The protein component of ribonuclease P makes a crowded, awkward landing site. Its exposed surface is strongly basic, studded with lysines and arginines, yet greasy side chains sit among those charges, and a lone acid interrupts them. A small binder has to satisfy charge and grease side by side without burying either in the wrong place. The target here is the protein from Candidatus Magasanikbacteria, and its family is best known for helping the enzyme's RNA trim precursor tRNAs.

Target sequence: MLLSINRLSEDRDFKRIFKFGQSFYSRNLQLKLAKKAVGQSKFGFVIGLVVSKKATIRNRLKRQVREAVRILYKNGLVKPNFDVVIKIKSSLIGADYKDIKAEVEYLLKKAGILM

The binder is a 91-residue helical miniprotein.

Starting design: SEEEAERRAERRADEILEAVDEIRRAAPGERLAKVEELVEIIERQAAERRAYGESSMQIMFDPNEIVEVLRELVPDLPEEKARRILAAAFQ

Everything below, structures and outcomes alike, is computed from a model's own view of the interface; nothing has been measured.

In the starting model, the binder's first helix lies along the target helix carrying A55, R58 and N59, with E10 and D14 paired to R58 and L17 resting on L49. The loop from S55 to D62 runs past S9, D11, F14 and the strand around I47. E65, I66 and V69 meet L49 from the third helix, and F90, near the C-terminus, covers F14, K15 and F18.

The first variant is E6Y/E65D. E6 has no steady partner on the target, while E65 lies against G48 and L49, hydrogen-bonds to the backbone of L49 and forms a salt bridge with K87. The variant comes out behind in the prediction, and the starting design stays the current lead. The model no longer gives a dependable placement for either new residue. Aspartate keeps the charge but is shorter, so it may not reach everything glutamate does.

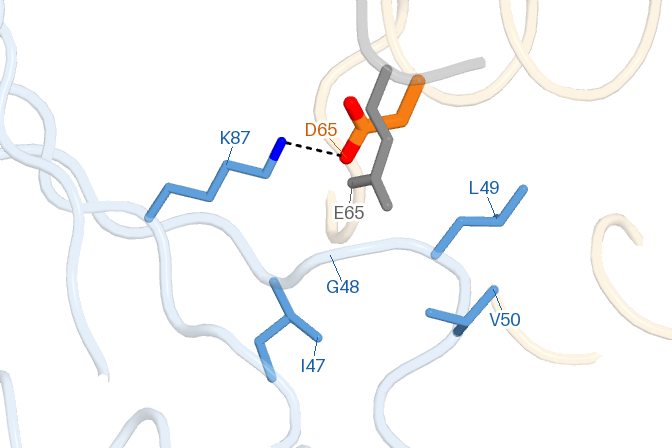
Close-up of E65D beside the target's I47, G48, L49, V50 and K87, with the old side chain gray, the new one orange and the target blue. Here and below, any dashes link polar atoms that lie close in one sampled model; some don't hold up in repeat predictions, and the text doesn't count them.

Next comes S55D/F61Y, both in the loop. S55 touches the target's S9, and F61 sits on I47, G48 and L49. Computed binding goes down, so the lead is unchanged. No reliable contacts can be read for D55 or Y61. One possible factor is charge, since D55 brings an acid close to the target's own acid, D11.

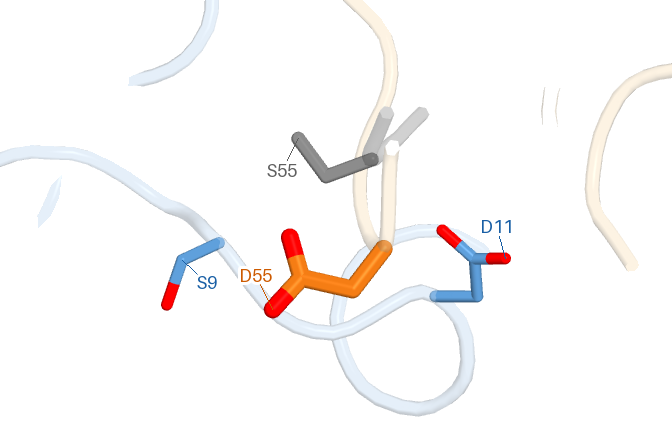
Close-up of S55D near the target's S9 and D11, with the variant laid over the earlier design.

I59M/E65M follows. I59 only grazes F45, V46 and K62; E65 has the L49 and K87 contacts already described. The calculation strongly disfavors this pair, and the lead stays put. Neither methionine is placed with confidence. M65 is long enough but carries no charge, so it cannot pair with K87, which probably matters here.

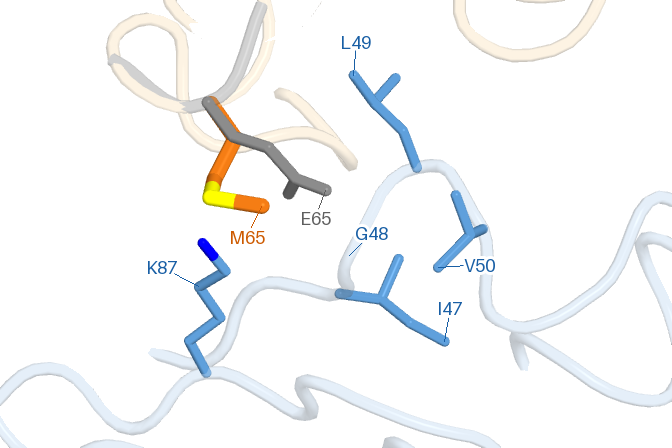
Close-up of E65M beside the target's I47, G48, L49, V50 and K87, with the variant laid over the earlier design.

I59M returns in D14T/I59M, this time with a swap on the first helix, where D14 forms a salt bridge with R58. This variant is favored by the calculation and becomes the current lead. T14 keeps hold of R58 through a hydrogen bond, and M59 has no steady contact. Nearby, M57 gains G44, while M60 lets go of K62 and F61 of I47. These contacts don't explain the gain, though they suggest that R58 doesn't need an acid at position 14.

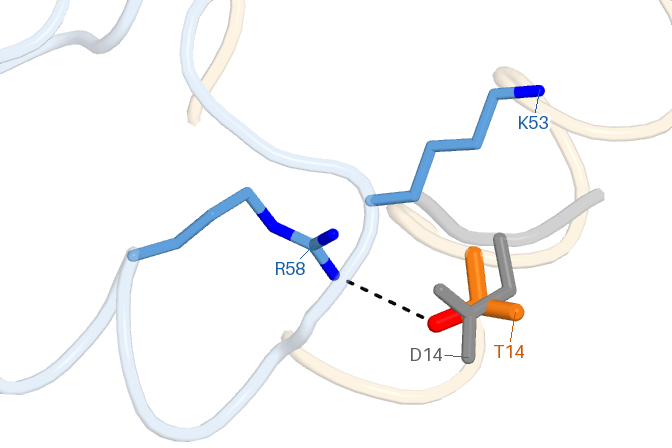
Close-up of D14T beside the target's K53 and R58.

L17V/Q91K changes the residue resting on L49 and a C-terminal one that merely brushes D11. It comes out behind, and the D14T/I59M design remains the lead. V17 now touches K53 instead of L49, and K91 still only brushes D11, although F61 recovers I47. Valine is smaller than leucine, which may be why the L49 contact is lost.

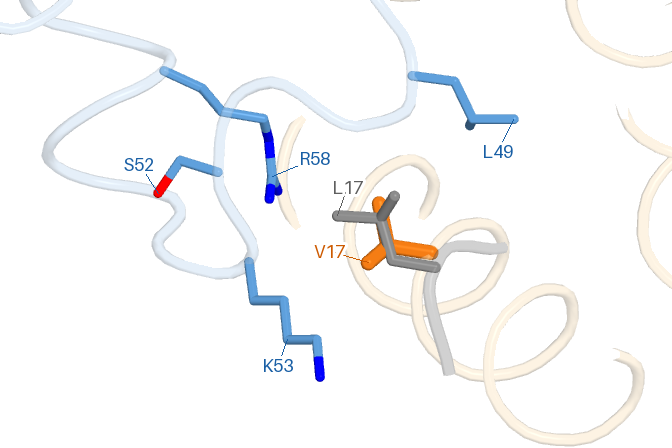
Close-up of L17V beside the target's L49, S52, K53 and R58.

E10L/L17F stays on the same helix. E10 lies against A55 and N59, and L17 against L49. Computed binding drops a long way, and the lead holds. The model commits to no placement for L10 or F17. Phenylalanine is bulkier than leucine; since the smaller valine also lost ground, leucine's size may simply suit this spot.

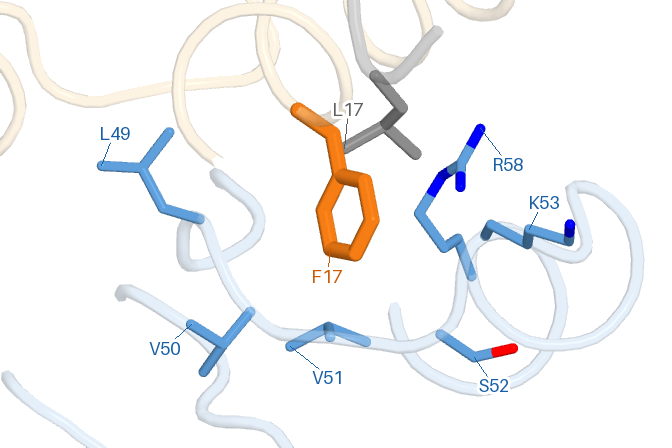
Close-up of L17F beside the target's L49, V50, V51, S52, K53 and R58.

D62L/E65S touches two acids that share K87. D62 also lies on F18, and E65 also holds L49. The prediction puts this variant far behind, so nothing is carried forward. Both new residues are left without a trustworthy position. With both acids gone, K87 loses its two negative partners, a likely cost.

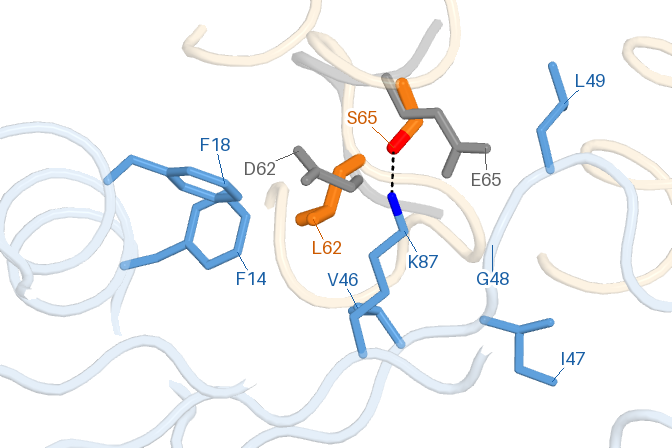
Close-up of D62L and E65S beside the target's F14, F18, V46, I47, G48, L49 and K87.

In S56N/E65Q, S56 hydrogen-bonds to D11 through both backbone and side chain and rests on F14, while E65 is again the partner of L49 and K87. The calculation disfavors the pair heavily, and the lead stands. Contacts for N56 and Q65 cannot be trusted. Glutamine matches glutamate in length and stays polar, so the missing charge is the plainest suspect at 65.

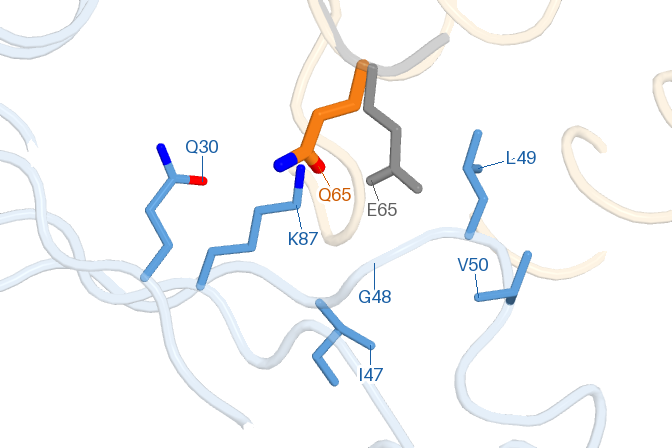
Close-up of E65Q beside the target's Q30, I47, G48, L49, V50 and K87, with the variant laid over the earlier design.

M57E/N64Y pairs a loop swap with one on the third helix. M57 touches L8, F14 and G44; N64 barely reaches F18. Computed binding goes up, and this variant becomes the lead. E57 lies against R7 and F14, Y64 settles on F18 and K19, P63 picks up F18, and the backbone of Q91 hydrogen-bonds to D11. An acid near R7 and an aromatic ring on F18 both make chemical sense, but the two swaps aren't separated.

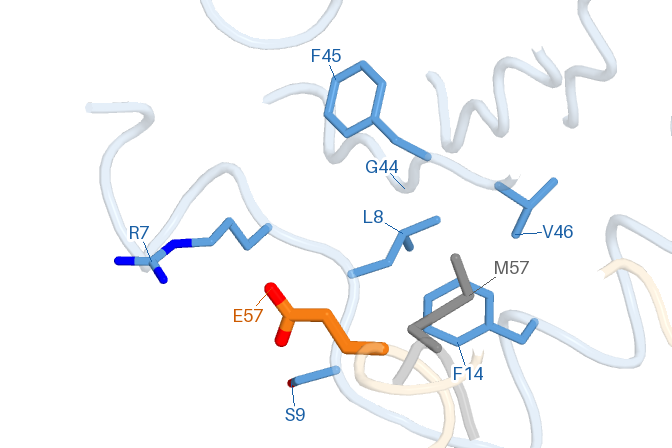
Close-up of M57E beside the target's R7, L8, S9, F14, G44, F45 and V46.

Y64M/F90M alters two aromatic residues: Y64 on F18 and K19, and F90 on F14, K15 and F18. The variant falls far behind in the prediction, leaving the lead as it was. Neither methionine has a confident placement. Methionine is greasy but not aromatic, so the loss of two rings facing F18 may be what hurts.

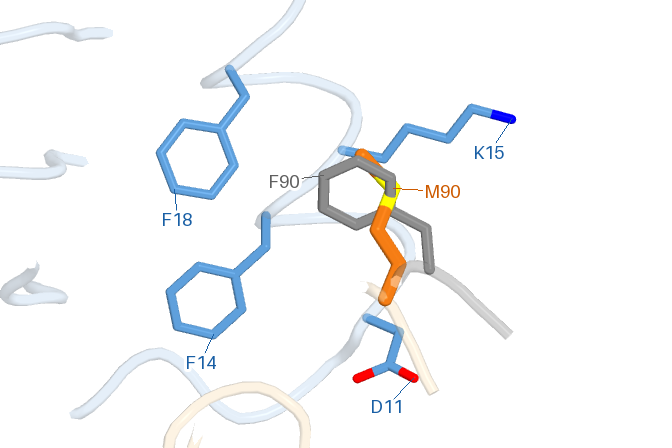
Close-up of F90M beside the target's D11, F14, K15 and F18, with the variant laid over the earlier design.

With D62N/Y64R, the residues at stake are D62, on F18 and in a salt bridge with K87, and Y64, on F18 and K19. Again the computed loss is large, and the lead is kept. No firm contacts emerge for N62 or R64. The pair removes a negative charge and adds a positive one opposite two lysines, so repulsion is a reasonable guess.

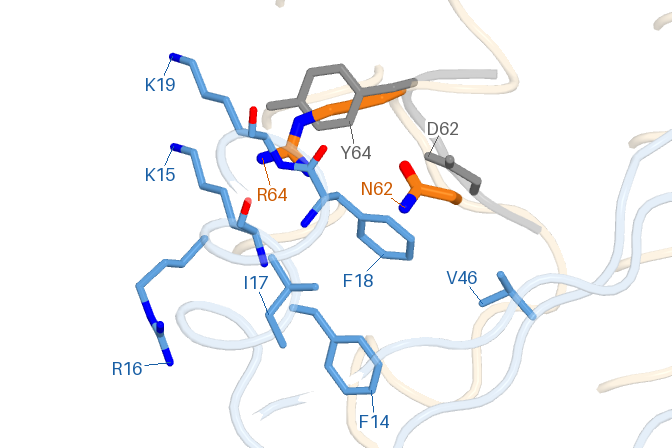
Close-up of D62N and Y64R beside the target's F14, K15, R16, I17, F18, K19 and V46, with the variant laid over the earlier design.

I16Q/P63L swaps a first-helix residue that grazes L49 and the proline resting on F18. The calculation places it far behind, and the lead doesn't change. Q16 and L63 both lack a believable placement. Polar glutamine suits greasy L49 poorly, but the contacts don't show which swap does the damage.

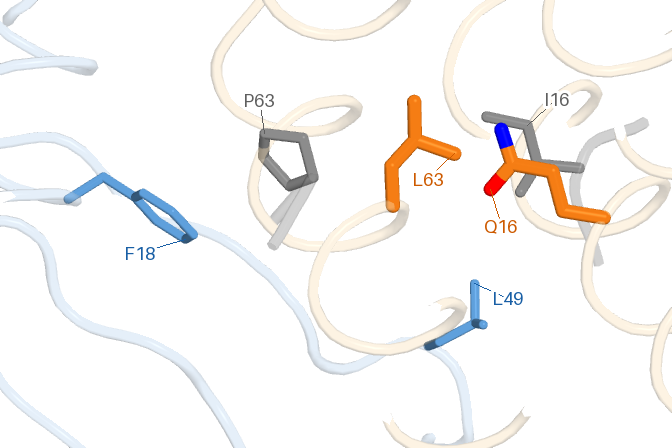
Close-up of I16Q and P63L beside the target's F18 and L49.

E22A/S56G changes E22, which has no steady target contact, and S56, which holds D11 through backbone and side chain and touches F14. This one comes out ahead in the prediction and is the new lead. A22 is still without a partner. G56 keeps its backbone hydrogen bond to D11 and adds one to the backbone of S9; E57 shifts from F14 to S9, and M59 reaches F18. Glycine's lack of a side chain may let the loop sit closer, though E22A could contribute too.

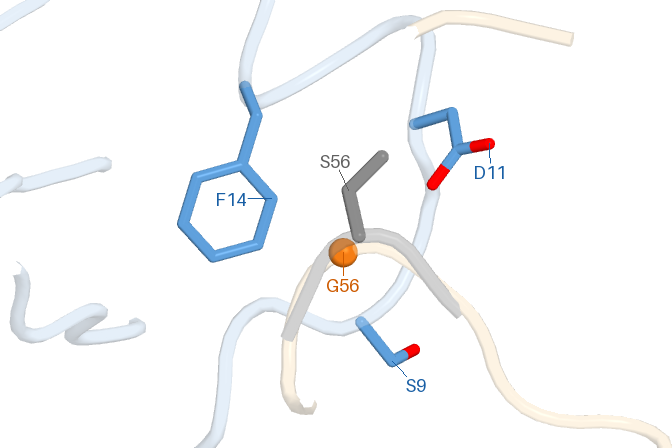
Close-up of S56G beside the target's S9, D11 and F14.

Q58Y/A89F adds two aromatic residues in places with little to touch: Q58 has no steady contact, and A89 only skims D11. Computed binding rises, and the variant takes over as lead. Y58 remains without a steady contact and F89 still only skims D11, while L17 now also rests on R58. The contacts don't account for the improvement.

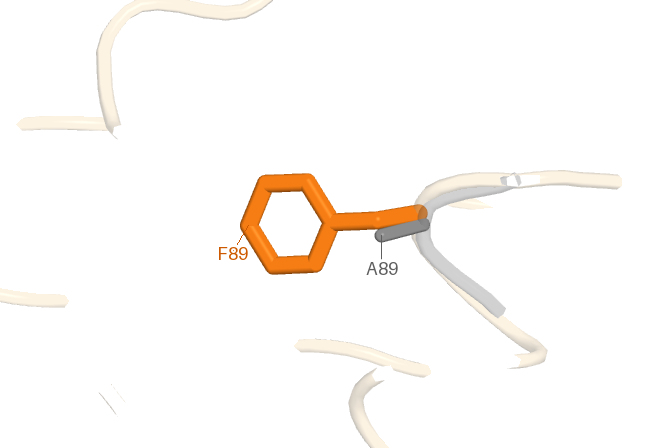
Close-up of A89F, with no target residue close enough to be drawn.

E10G/Q45H returns to the first helix, where E10 lies on A55 and forms a salt bridge with R58; Q45 touches nothing steadily. The calculation favors the variant, which becomes the current lead. The backbone of G10 hydrogen-bonds to R58, and H45 is still without a partner. M59 gains a backbone hydrogen bond to K62, Y64 touches K19 and F90 reaches D11, while S55 loses its hydrogen bond to the backbone of S9. The new contacts may outweigh the lost charge pair, but neither swap is isolated.

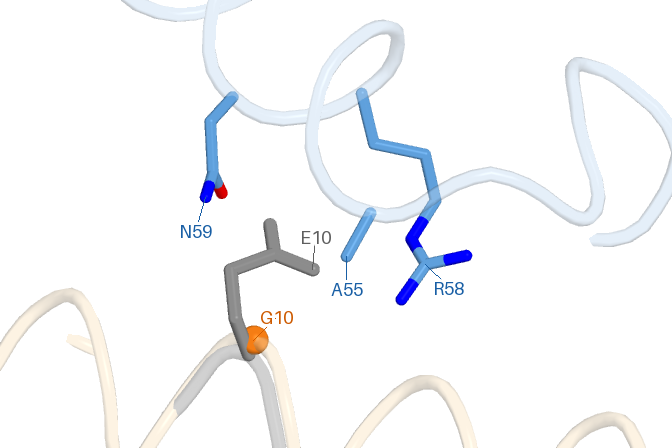
Close-up of E10G beside the target's A55, R58 and N59.

E65V/F90R takes on E65, with its L49 and K87 contacts, and F90, which covers D11, F14, K15 and F18. It is disfavored by a wide margin, and the lead stays. V65 and R90 have no dependable contacts. V65 has no charge for K87, and R90 puts a positive charge near K15, so both swaps look costly.

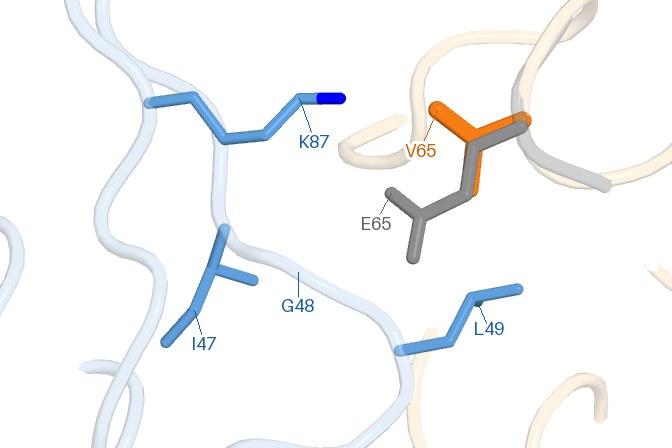
Close-up of E65V beside the target's I47, G48, L49 and K87, with the variant laid over the earlier design.

The overall best is therefore the E10G/Q45H design, which also carries D14T, E22A, S56G, M57E, Q58Y, I59M, N64Y and A89F. It is predicted to be far better than the starting design.

Best design: SEEEAERRAGRRATEILEAVDAIRRAAPGERLAKVEELVEIIERHAAERRAYGESGEYMMFDPYEIVEVLRELVPDLPEEKARRILAAFFQ

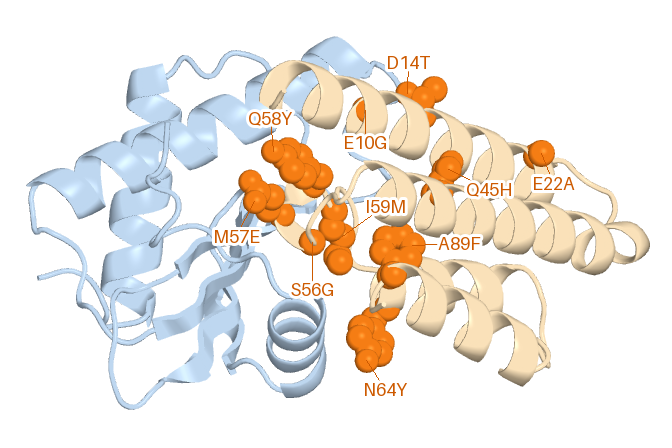
The whole final complex, with the target pale blue, the binder pale orange and the side chains that differ from the start shown as orange spheres.

What this target wants from a binder, as far as the predictions go, is acids placed with care and grease kept in a few spots. Position 65 gives the steadiest lesson: aspartate, methionine, serine, glutamine and valine all lose there, always alongside another swap, which favors a glutamate that reaches both L49 and K87. D62 also looks worth keeping as an acid for K87, since leucine and asparagine both fall far behind in company. In the best model, E57 pairs with R7, E2 with R7, E6 with R66, and the binder's R49 with the target's D11.

For grease, leucine at 17 is favored over valine or phenylalanine against L49, and aromatic residues at 64 and 90 over methionine or arginine around F18. I66 and V69 also rest on L49, but were never varied. At 56, small glycine, held by its backbone, fares better than asparagine, though the partner swaps differ.

The predictions advise against adding positive charge near K15, K19 and K87, or trading E65 for anything shorter or uncharged. Not every acid is needed, however: the designs with D14T and E10G both gain, and R58 is still held by hydrogen bonds.